# Designing a minibinder for MraZ, substitution by substitution

The target was the division/cell wall cluster transcriptional repressor MraZ from Mycoplasmatota.

Target sequence: MNNIYGQFNRNLDDRNRVILPVKIRDLLGTKFYITIGMNGVIELRSEKEFQKLTESLTYESNFDPLVRKLKRFWLGNSQEIELDSQNRFIIPKTYLDKAAIQKEVLLLGVGDIVEIWNPQVYQQYLDSISEEELLEAANAFASRQNAFK

Starting binder: SEELEKLIREFVEIFERVLEKEGKSDEESAKDIKETVEQFLKAEDLKEKRRLFEAVEFMLYFFVTDFELAREMFKIMRKIERELEELLQ

Predicted starting complex, target first:
């Protein structure tokens, strides 16, 4: 019902754990899914959002070899995370490496997902985006939402 | 169409760079993606070709982590999507 918004700075502890902000925990839940996405950005999804995406892959038939390959790929590249009693979770080392995260993390609520960035990489991303590219991405997104004709 | 063939060649070139840079970090995913790209390239039916390309796009979204490669690749892939959609009208 409520979307996840906000920007939160955190540090990893010596065991690669990060404290999930309470506002995000209240919306994401204590069990959620982690994937690595485009640009090496870590993505967190609630169980509900993860299931929604997973179900979208089976819109036709489970016996379709392509559908089964996509489902296997998606599930094999996703991990379930559970918060500990201090609202912390471990970010897998491979995800940290792909996201170029060493210590500082930036958590961004962007509606139905939470993104985790290296703050310096995020700033570089923002600095590299031209106005033309932002408009192009917005138009592509709106077209997929079937908002225009 | 000549435009679609040109775009596919551009995609294959950048896809090969992606495999060279990132394929060894996740060989199982790289293999799945490569097999699907090969099916896409061989497919002659445009509806099947589009379906295979959508699968490639989904998998690459969760595979490519290099910022510049991702931008370059997905720009080309969006052009391919538009061409396939136009041809299927």
């Amino acid at each position: 019902m409520n979307n996840i918004y906000g920007q939160f700075n955190r540090n990893l502890d010596d065991r690669n754990r990060v404290i999930l902000p309470v506002k995000i925990r209240d919306l994401l839940g204590t069990k959620f899914y982690i994937t690595i996405g485009m640009n090496g950005v870590i993505e967190l999804r609630s169980e509900k959002e993860f299931q929604k995406l997973t179900e979208s892959l089976t819109y036709e038939s489970n016996f379709d070899p392509l559908v089964r390959k996509l489902k296997r790929f998606w599930l094999g590249n996703s991990q379930e995370i559970e918060l500990d009693s201090q609202n912390r979770f471990i970010i897998p080392k491979t995800y940290l490496d792909k996201a170029a995260i060493q210590k500082e993390v930036l958590l961004l609520g962007v509606g139905d997902i939470v993104e985790i960035w290296n703050p310096q990489v995020y700033q570089q991303y923002l600095d590299s985006i031209s106005e033309e590219e932002l408009l192009e991405a917005a138009n592509a997104f709106a077209s997929r939402q079937n908002a225009f004709k | 169409s000549e435009e679609l063939e040109k775009l596919i060649r551009e995609f294959v070139e950048i896809f090969e760079r992606v495999l060279e840079k990132e394929g060894k970090s996740d060989e199982e995913s790289a293999k799945d993606i490569k097999e699907t790209v090969e099916q896409f390239l061989k497919a002659e039916d445009l509806k099947e070709k589009r379906r295979l390309f959508e699968a490639v796009e989904f998998m690459l979204y969760f595979f490519v982590t290099d910022f510049e490669l991702a931008r370059e690749m997905f720009k080309i892939m969006r052009k391919i999507e538009r061409e396939l959609e136009e041809l299927l009208q």

Every structure and binding effect described here was inferred by computation, and none was measured.

## 1. T65Y/F74I

With T65Y/F74I, the modelled interface improved. In the binder's loop between helices 3 and 4, Thr65 had touched the target's Gly40 and Lys98. Tyrosine kept Lys98 and met Ile36 and Gly37 instead, a stretch of strand where a flat ring can lie close to the backbone. In helix 4, Ile74 retained phenylalanine's contact with the target's Met38. Neither substitution could be credited alone, and both entered the parent sequence, the best design so far.

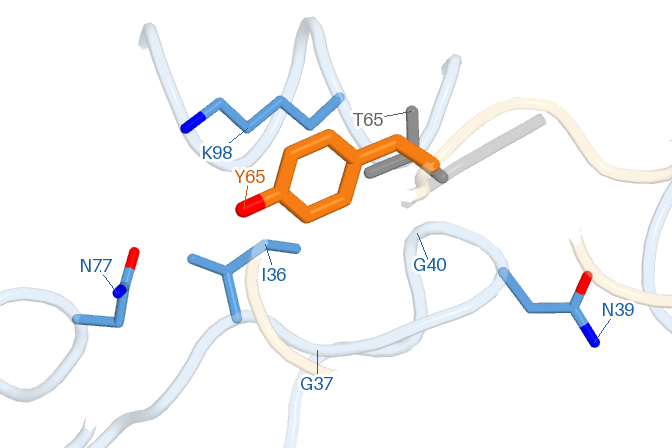
T65Y is shown near target Ile36, Gly37, Gly40 and Lys98, with the old side chain gray, the new one orange and target residues blue. In every panel, a dashed line is a polar contact in that particular model; a bond that most other predictions lack is treated as absent in the text.

## 2. Y61I

Y61I was expected to reduce affinity. Tyr61, in binder helix 3, had rested against the target's Gly37, Met38 and Glu43 and hydrogen-bonded to Glu43. Isoleucine kept only the backbone hydrogen bond with Met38. The site probably favored tyrosine's combination of a broad ring and a polar tip, so Tyr61 stayed.

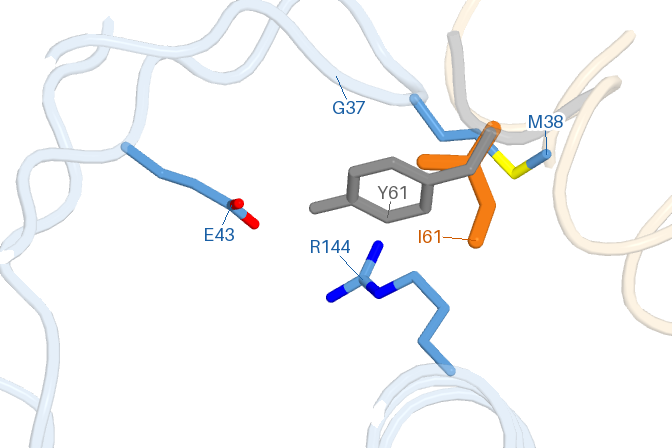
Y61I is shown with target Gly37, Met38 and Glu43.

## 3. L52F/Q89S

The L52F/Q89S candidate came out ahead in the prediction. Leu52, in binder helix 3, had only grazed the target's Leu66, whereas the larger phenylalanine settled against it. The binder's Tyr65 also gained a backbone hydrogen bond with target Gly40. Terminal residue 89 made no lasting contact in either form, so better hydrophobic packing at 52 was the likelier, though untested, explanation. Both substitutions were carried forward.

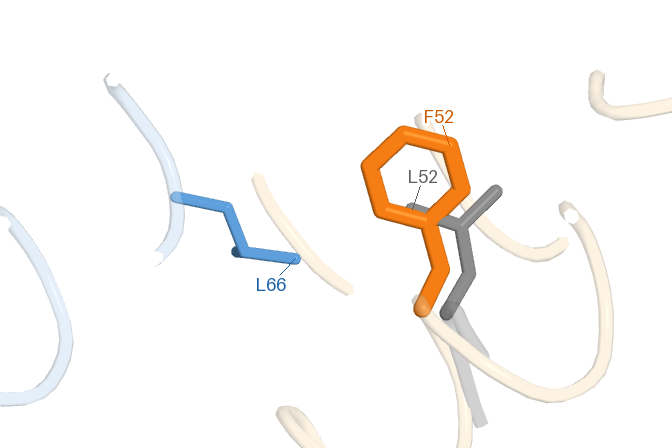
L52F is shown beside target Leu66.

## 4. F67Q

F67Q made the modelled interface deteriorate sharply. Phe67, in binder helix 4, had lain against the target's Gln124 and Tyr125. With glutamine the binder moved, and the new side chain hydrogen-bonded to the backbone of target Asp97. The binder lost its hydrogen bonds from Thr36 to target Lys69 and from Tyr61 to target Met38. In this parent sequence, the ring may have helped hold the binder in place, and it was retained.

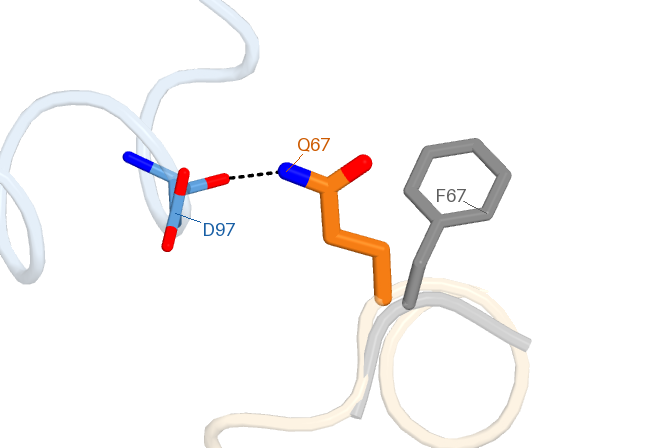
F67Q is shown near target Asp97, with the old binder laid onto the new pose.

## 5. F58W

The F58W candidate was expected to be a much weaker binder. Phe58, in binder helix 3, had contacted the target's Leu57 and Trp74, but tryptophan kept only Trp74. The backbone hydrogen bond between binder Tyr65 and target Gly40 also disappeared. The bulkier ring system probably fitted this hydrophobic site poorly, and the parent sequence stood.

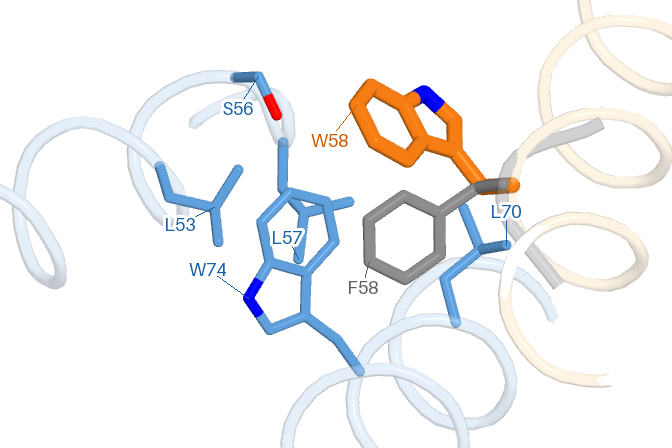
F58W is shown among target Leu53, Leu57, Leu70 and Trp74.

## 6. I33S/M59S/V64T

I33S/M59S/V64T fell far behind in the prediction, which could not place the binder reliably. Ile33 in binder helix 2 and Met59 in helix 3 had shared the target's Phe73, with Met59 also reaching Lys69 and Leu70. The binder's loop residue Val64 had touched target Met38. Small, polar serines would cover the Phe73 patch poorly, but their effect could not be separated from threonine's. All three were discarded.

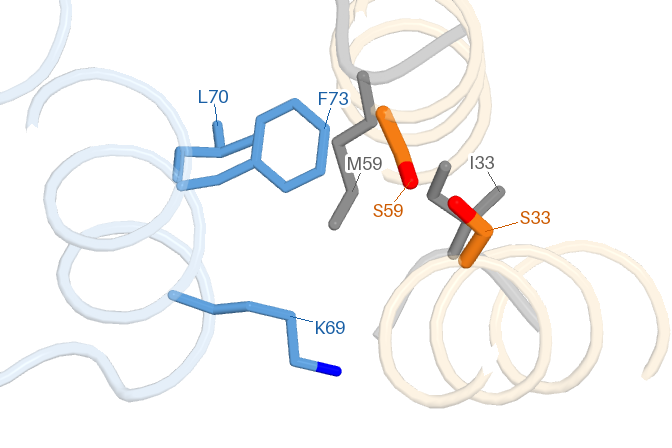
M59S and I33S are shown near target Lys69, Leu70 and Phe73, with the variant laid onto the earlier design's pose.

## 7. Y61Q/F62K/A70I

For Y61Q/F62K/A70I, the modelled interface deteriorated severely, and no dependable binding arrangement emerged. Besides losing the Tyr61 ring, the binder traded Phe62, which had met the target's Thr35 and Trp74, for a charged lysine. In helix 4, isoleucine added bulk where Ala70 had sat against target Met38 and Asn39. Lost aromatic packing, a buried charge or crowding could each have contributed. The candidate was dropped.

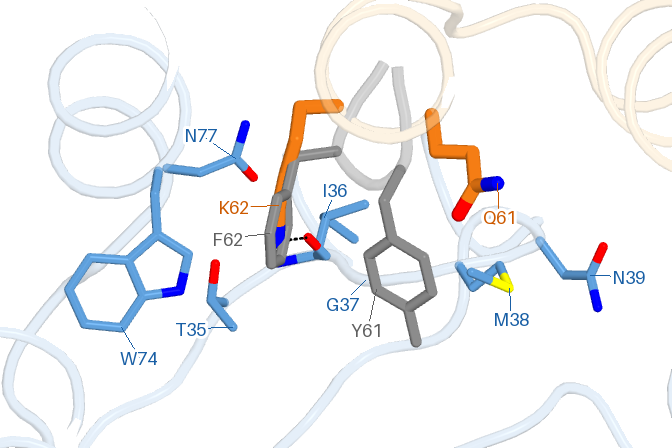
F62K and Y61Q are shown with target Thr35, Gly37, Met38 and Trp74.

## 8. F62A/V64Q/A70N

F62A/V64Q/A70N was expected to reduce affinity greatly. The binder repositioned, with Ala62 meeting the target's Phe73 and Lys98 in place of Thr35 and Trp74. Gln64 merely brushed Lys98, giving up valine's contact with target Met38 and its backbone hydrogen bond with Asn39. Asn70 had no persistent partner. Together, the substitutions appeared to loosen the binder's hold around Met38 and Asn39, and none was kept.

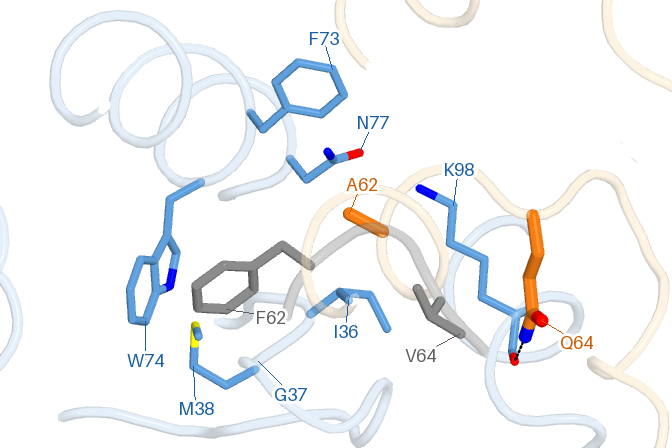
F62A and V64Q are shown with target Met38, Phe73, Trp74 and Lys98.

## 9. M59L

The M59L candidate came out behind in the prediction. Leucine preserved this helix 3 residue's contacts with the target's Leu70 and Phe73 but no longer reached Lys69. Although both side chains are hydrophobic, the longer, unbranched methionine may have followed the target helix more closely. Met59 remained.

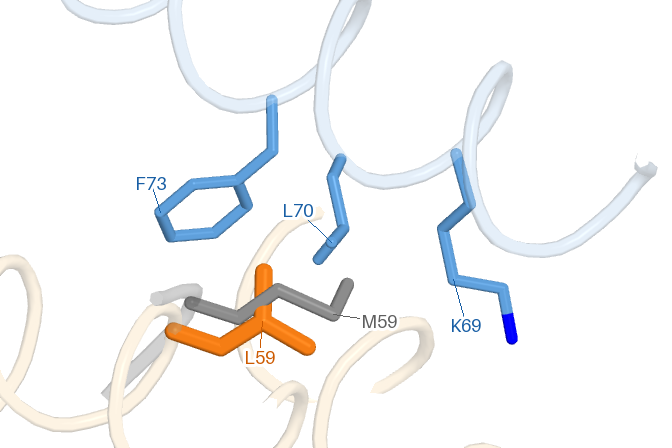
M59L is shown against target Lys69, Leu70 and Phe73.

## 10. L41A/E72Q

L41A/E72Q gave a candidate expected to be a weaker binder. Neither position 41 in binder helix 2 nor position 72 in helix 4 engaged the target consistently, before or after. The contacts did not explain the result, although an effect on the binder's own fold was possible. The parent sequence was unchanged.

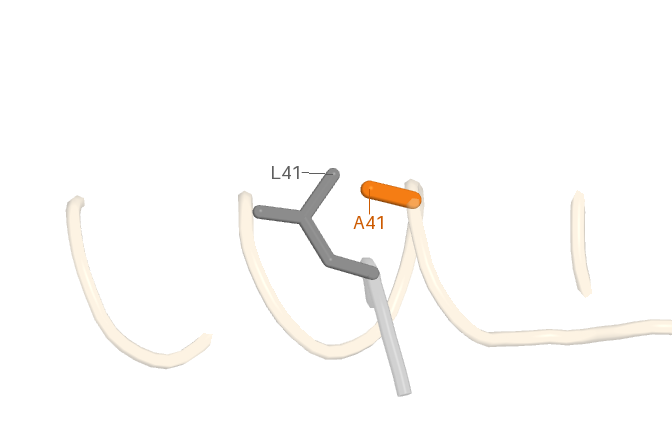
L41A is shown with no target residue close enough to be drawn.

## 11. F67Q/E68D

With F67Q/E68D, the modelled interface deteriorated badly, leaving the binder's position uncertain. Helix 4 again lost the ring that had met the target's Gln124 and Tyr125, while Glu68, only lightly touching Gln124, became a shorter acid. F67Q alone had already fared badly in this parent sequence, so aspartate need not have been responsible. Neither substitution was adopted.

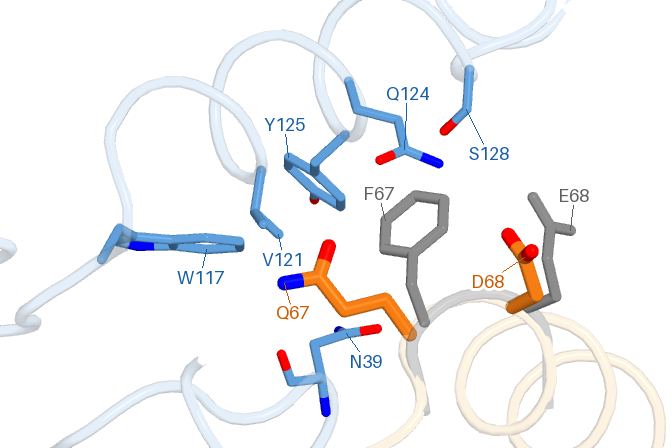
F67Q and E68D are shown near target Gln124 and Tyr125, with the variant laid onto the earlier design's pose.

## 12. T36W/A55Y

T36W/A55Y landed far behind in the prediction, without a credible docked structure. Thr36, in binder helix 2, had hydrogen-bonded to the target's Lys69, and Ala55, in helix 3, had nestled against Leu66 and Leu70. Large rings at these positions probably crowded the target helix, although either could have been the main cause. The small residues stayed.

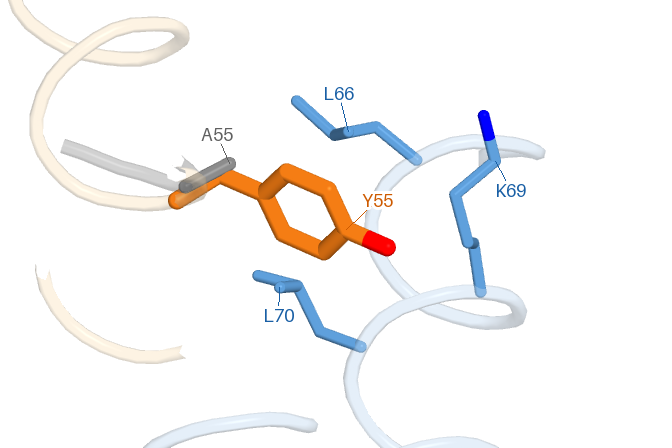
A55Y is shown near target Leu66, Lys69 and Leu70, with the variant laid onto the earlier design's pose.

## 13. D32M/E54K/F67Q

D32M/E54K/F67Q was expected to enhance affinity. In binder helix 2, Asp32 had touched the target's Lys69, while methionine spread across Lys69, Arg72 and Phe73. Its flexible, nonpolar chain suited an aromatic ring and the hydrocarbon stems of the basic residues. Position 54, in helix 3, formed no stable target contact with either charge. Gln67 now lay against target Asn39 and Val121 rather than Gln124 and Tyr125.

Given F67Q's earlier results, its effect evidently depended on the surrounding sequence. Met32 may have supplied compensating packing, but no candidate isolated it. All three substitutions joined the parent sequence.

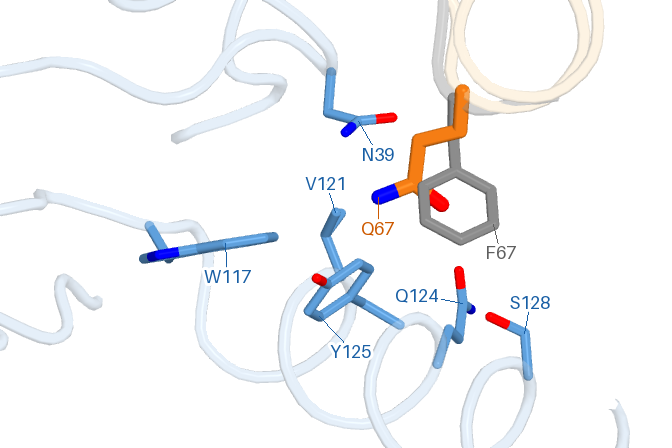
F67Q is shown with target Asn39, Val121, Gln124 and Tyr125.

## 14. A70S

After A70S, the modelled interface improved. Serine preserved this helix 4 position's contacts with the target's Met38 and Asn39 and added a hydrogen bond to the Asn39 backbone, although binder Tyr61 lost touch with target Gly37. The hydroxyl probably helped by adding a polar interaction with little extra bulk, unlike the isoleucine and asparagine tried earlier in combinations. Ser70 was carried forward.

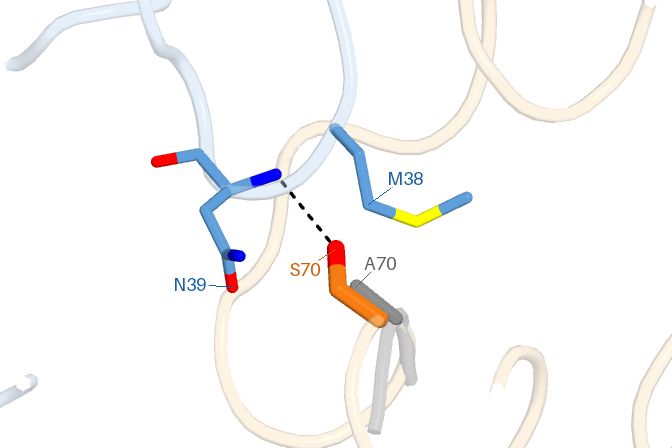
A70S is shown beside target Met38 and Asn39.

## 15. F58M/V64N

The F58M/V64N candidate was expected to be a far weaker binder, and its placement on the target was unresolved. In the parent sequence, Phe58 had contacted the target's Leu53, Leu57, Leu70 and Trp74, a cluster that flexible methionine might fill less well. Asparagine put a polar amide where the binder's Val64 had met target Met38. Either change could have mattered, and both were set aside.

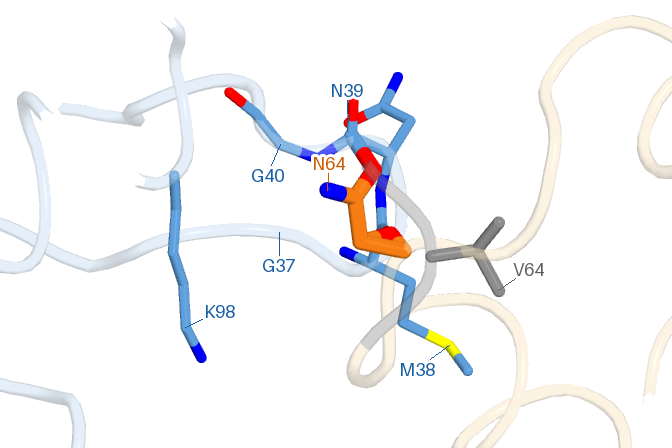
V64N is shown near target Met38, Asn39 and Gly40.

## 16. Q39Y/V64S

Q39Y/V64S came out behind in the prediction. The binder's Gln39, in helix 2, had hydrogen-bonded to the target's Lys69, which tyrosine scarcely reached. The neighboring hydrogen bond from binder Thr36 to Lys69 vanished too. Ser64 retained valine's interactions with target Met38 and Asn39, so the contacts pointed toward Lys69 without clearing the serine. The parent sequence was kept.

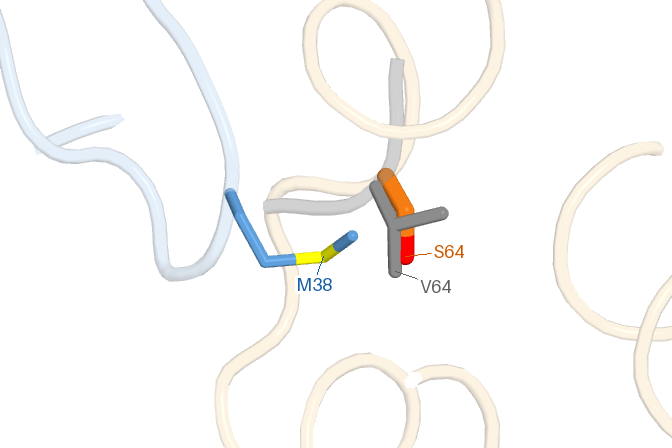
V64S is shown beside target Met38.

## 17. S29T

S29T was expected to reduce affinity. Ser29, in binder helix 2, had touched the target's Phe73 and hydrogen-bonded to Asn77. Threonine kept the first interaction but lost the second, perhaps because its extra methyl group restricted the hydroxyl's orientation. Ser29 was retained.

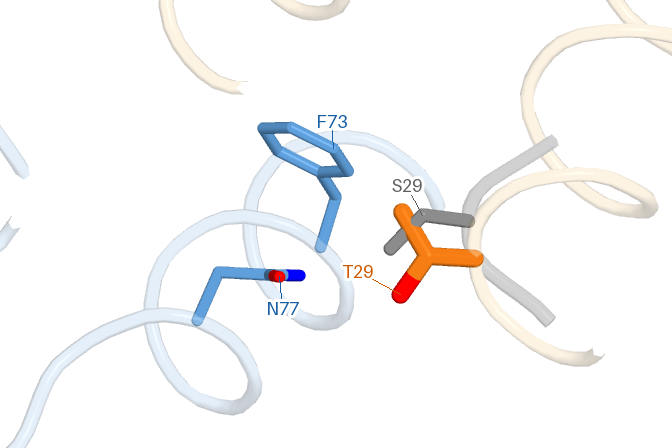
S29T is shown with target Phe73 and Asn77.

## The best design and what the predictions favor

Candidate 14 was the best overall, carrying D32M/L52F/E54K/T65Y/F67Q/A70S/F74I/Q89S. It came out far ahead of the starting binder in the prediction, with a confidently modelled interface.

Final sequence: SEELEKLIREFVEIFERVLEKEGKSDEESAKMIKETVEQFLKAEDLKEKRRFFKAVEFMLYFFVYDQELSREMIKIMRKIERELEELLS

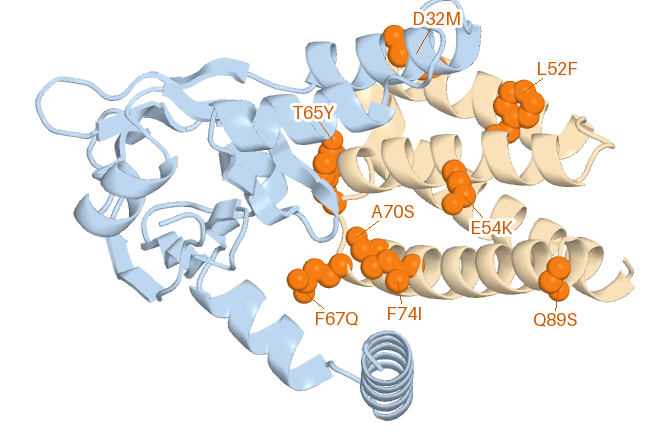
The final complex is shown with the target pale blue, the binder pale orange and side chains that differ from the start as orange spheres.

The predictions favored well-fitted hydrophobic side chains along the target's helical surface. Binder Phe58 met Leu53, Leu57, Leu70 and Trp74, while Phe52 and the small Ala55 covered Leu66. Binder Met32, Ile33, Met59 and Phe62 surrounded target Phe73. Polar partners bordered this patch: binder Ser29 for target Asn77, binder Glu35, Thr36 and Gln39 for target Lys69, and binder Arg51 for target Asp64.

Around the target's Ile36 to Gly40 segment, the predictions favored tyrosines at binder positions 61 and 65, valine at 64 and a small hydrogen-bonding serine at 70. Backbone hydrogen bonds to target Met38, Asn39 and Gly40 accompanied this packing, and binder Ile74 also touched Met38. Nearby, binder Arg71 paired with target Glu133. Glutamine at 67 was favorable only in the company of D32M/E54K.

The clearest substitutions to avoid, each disfavored on its own in the predictions, were tryptophan at binder position 58, isoleucine at 61, leucine at 59 and threonine at 29. Combined substitutions also argued, less directly, against large rings at 36 and 55, loss of the ring at 62, and polar residues at 33, 59 and 64.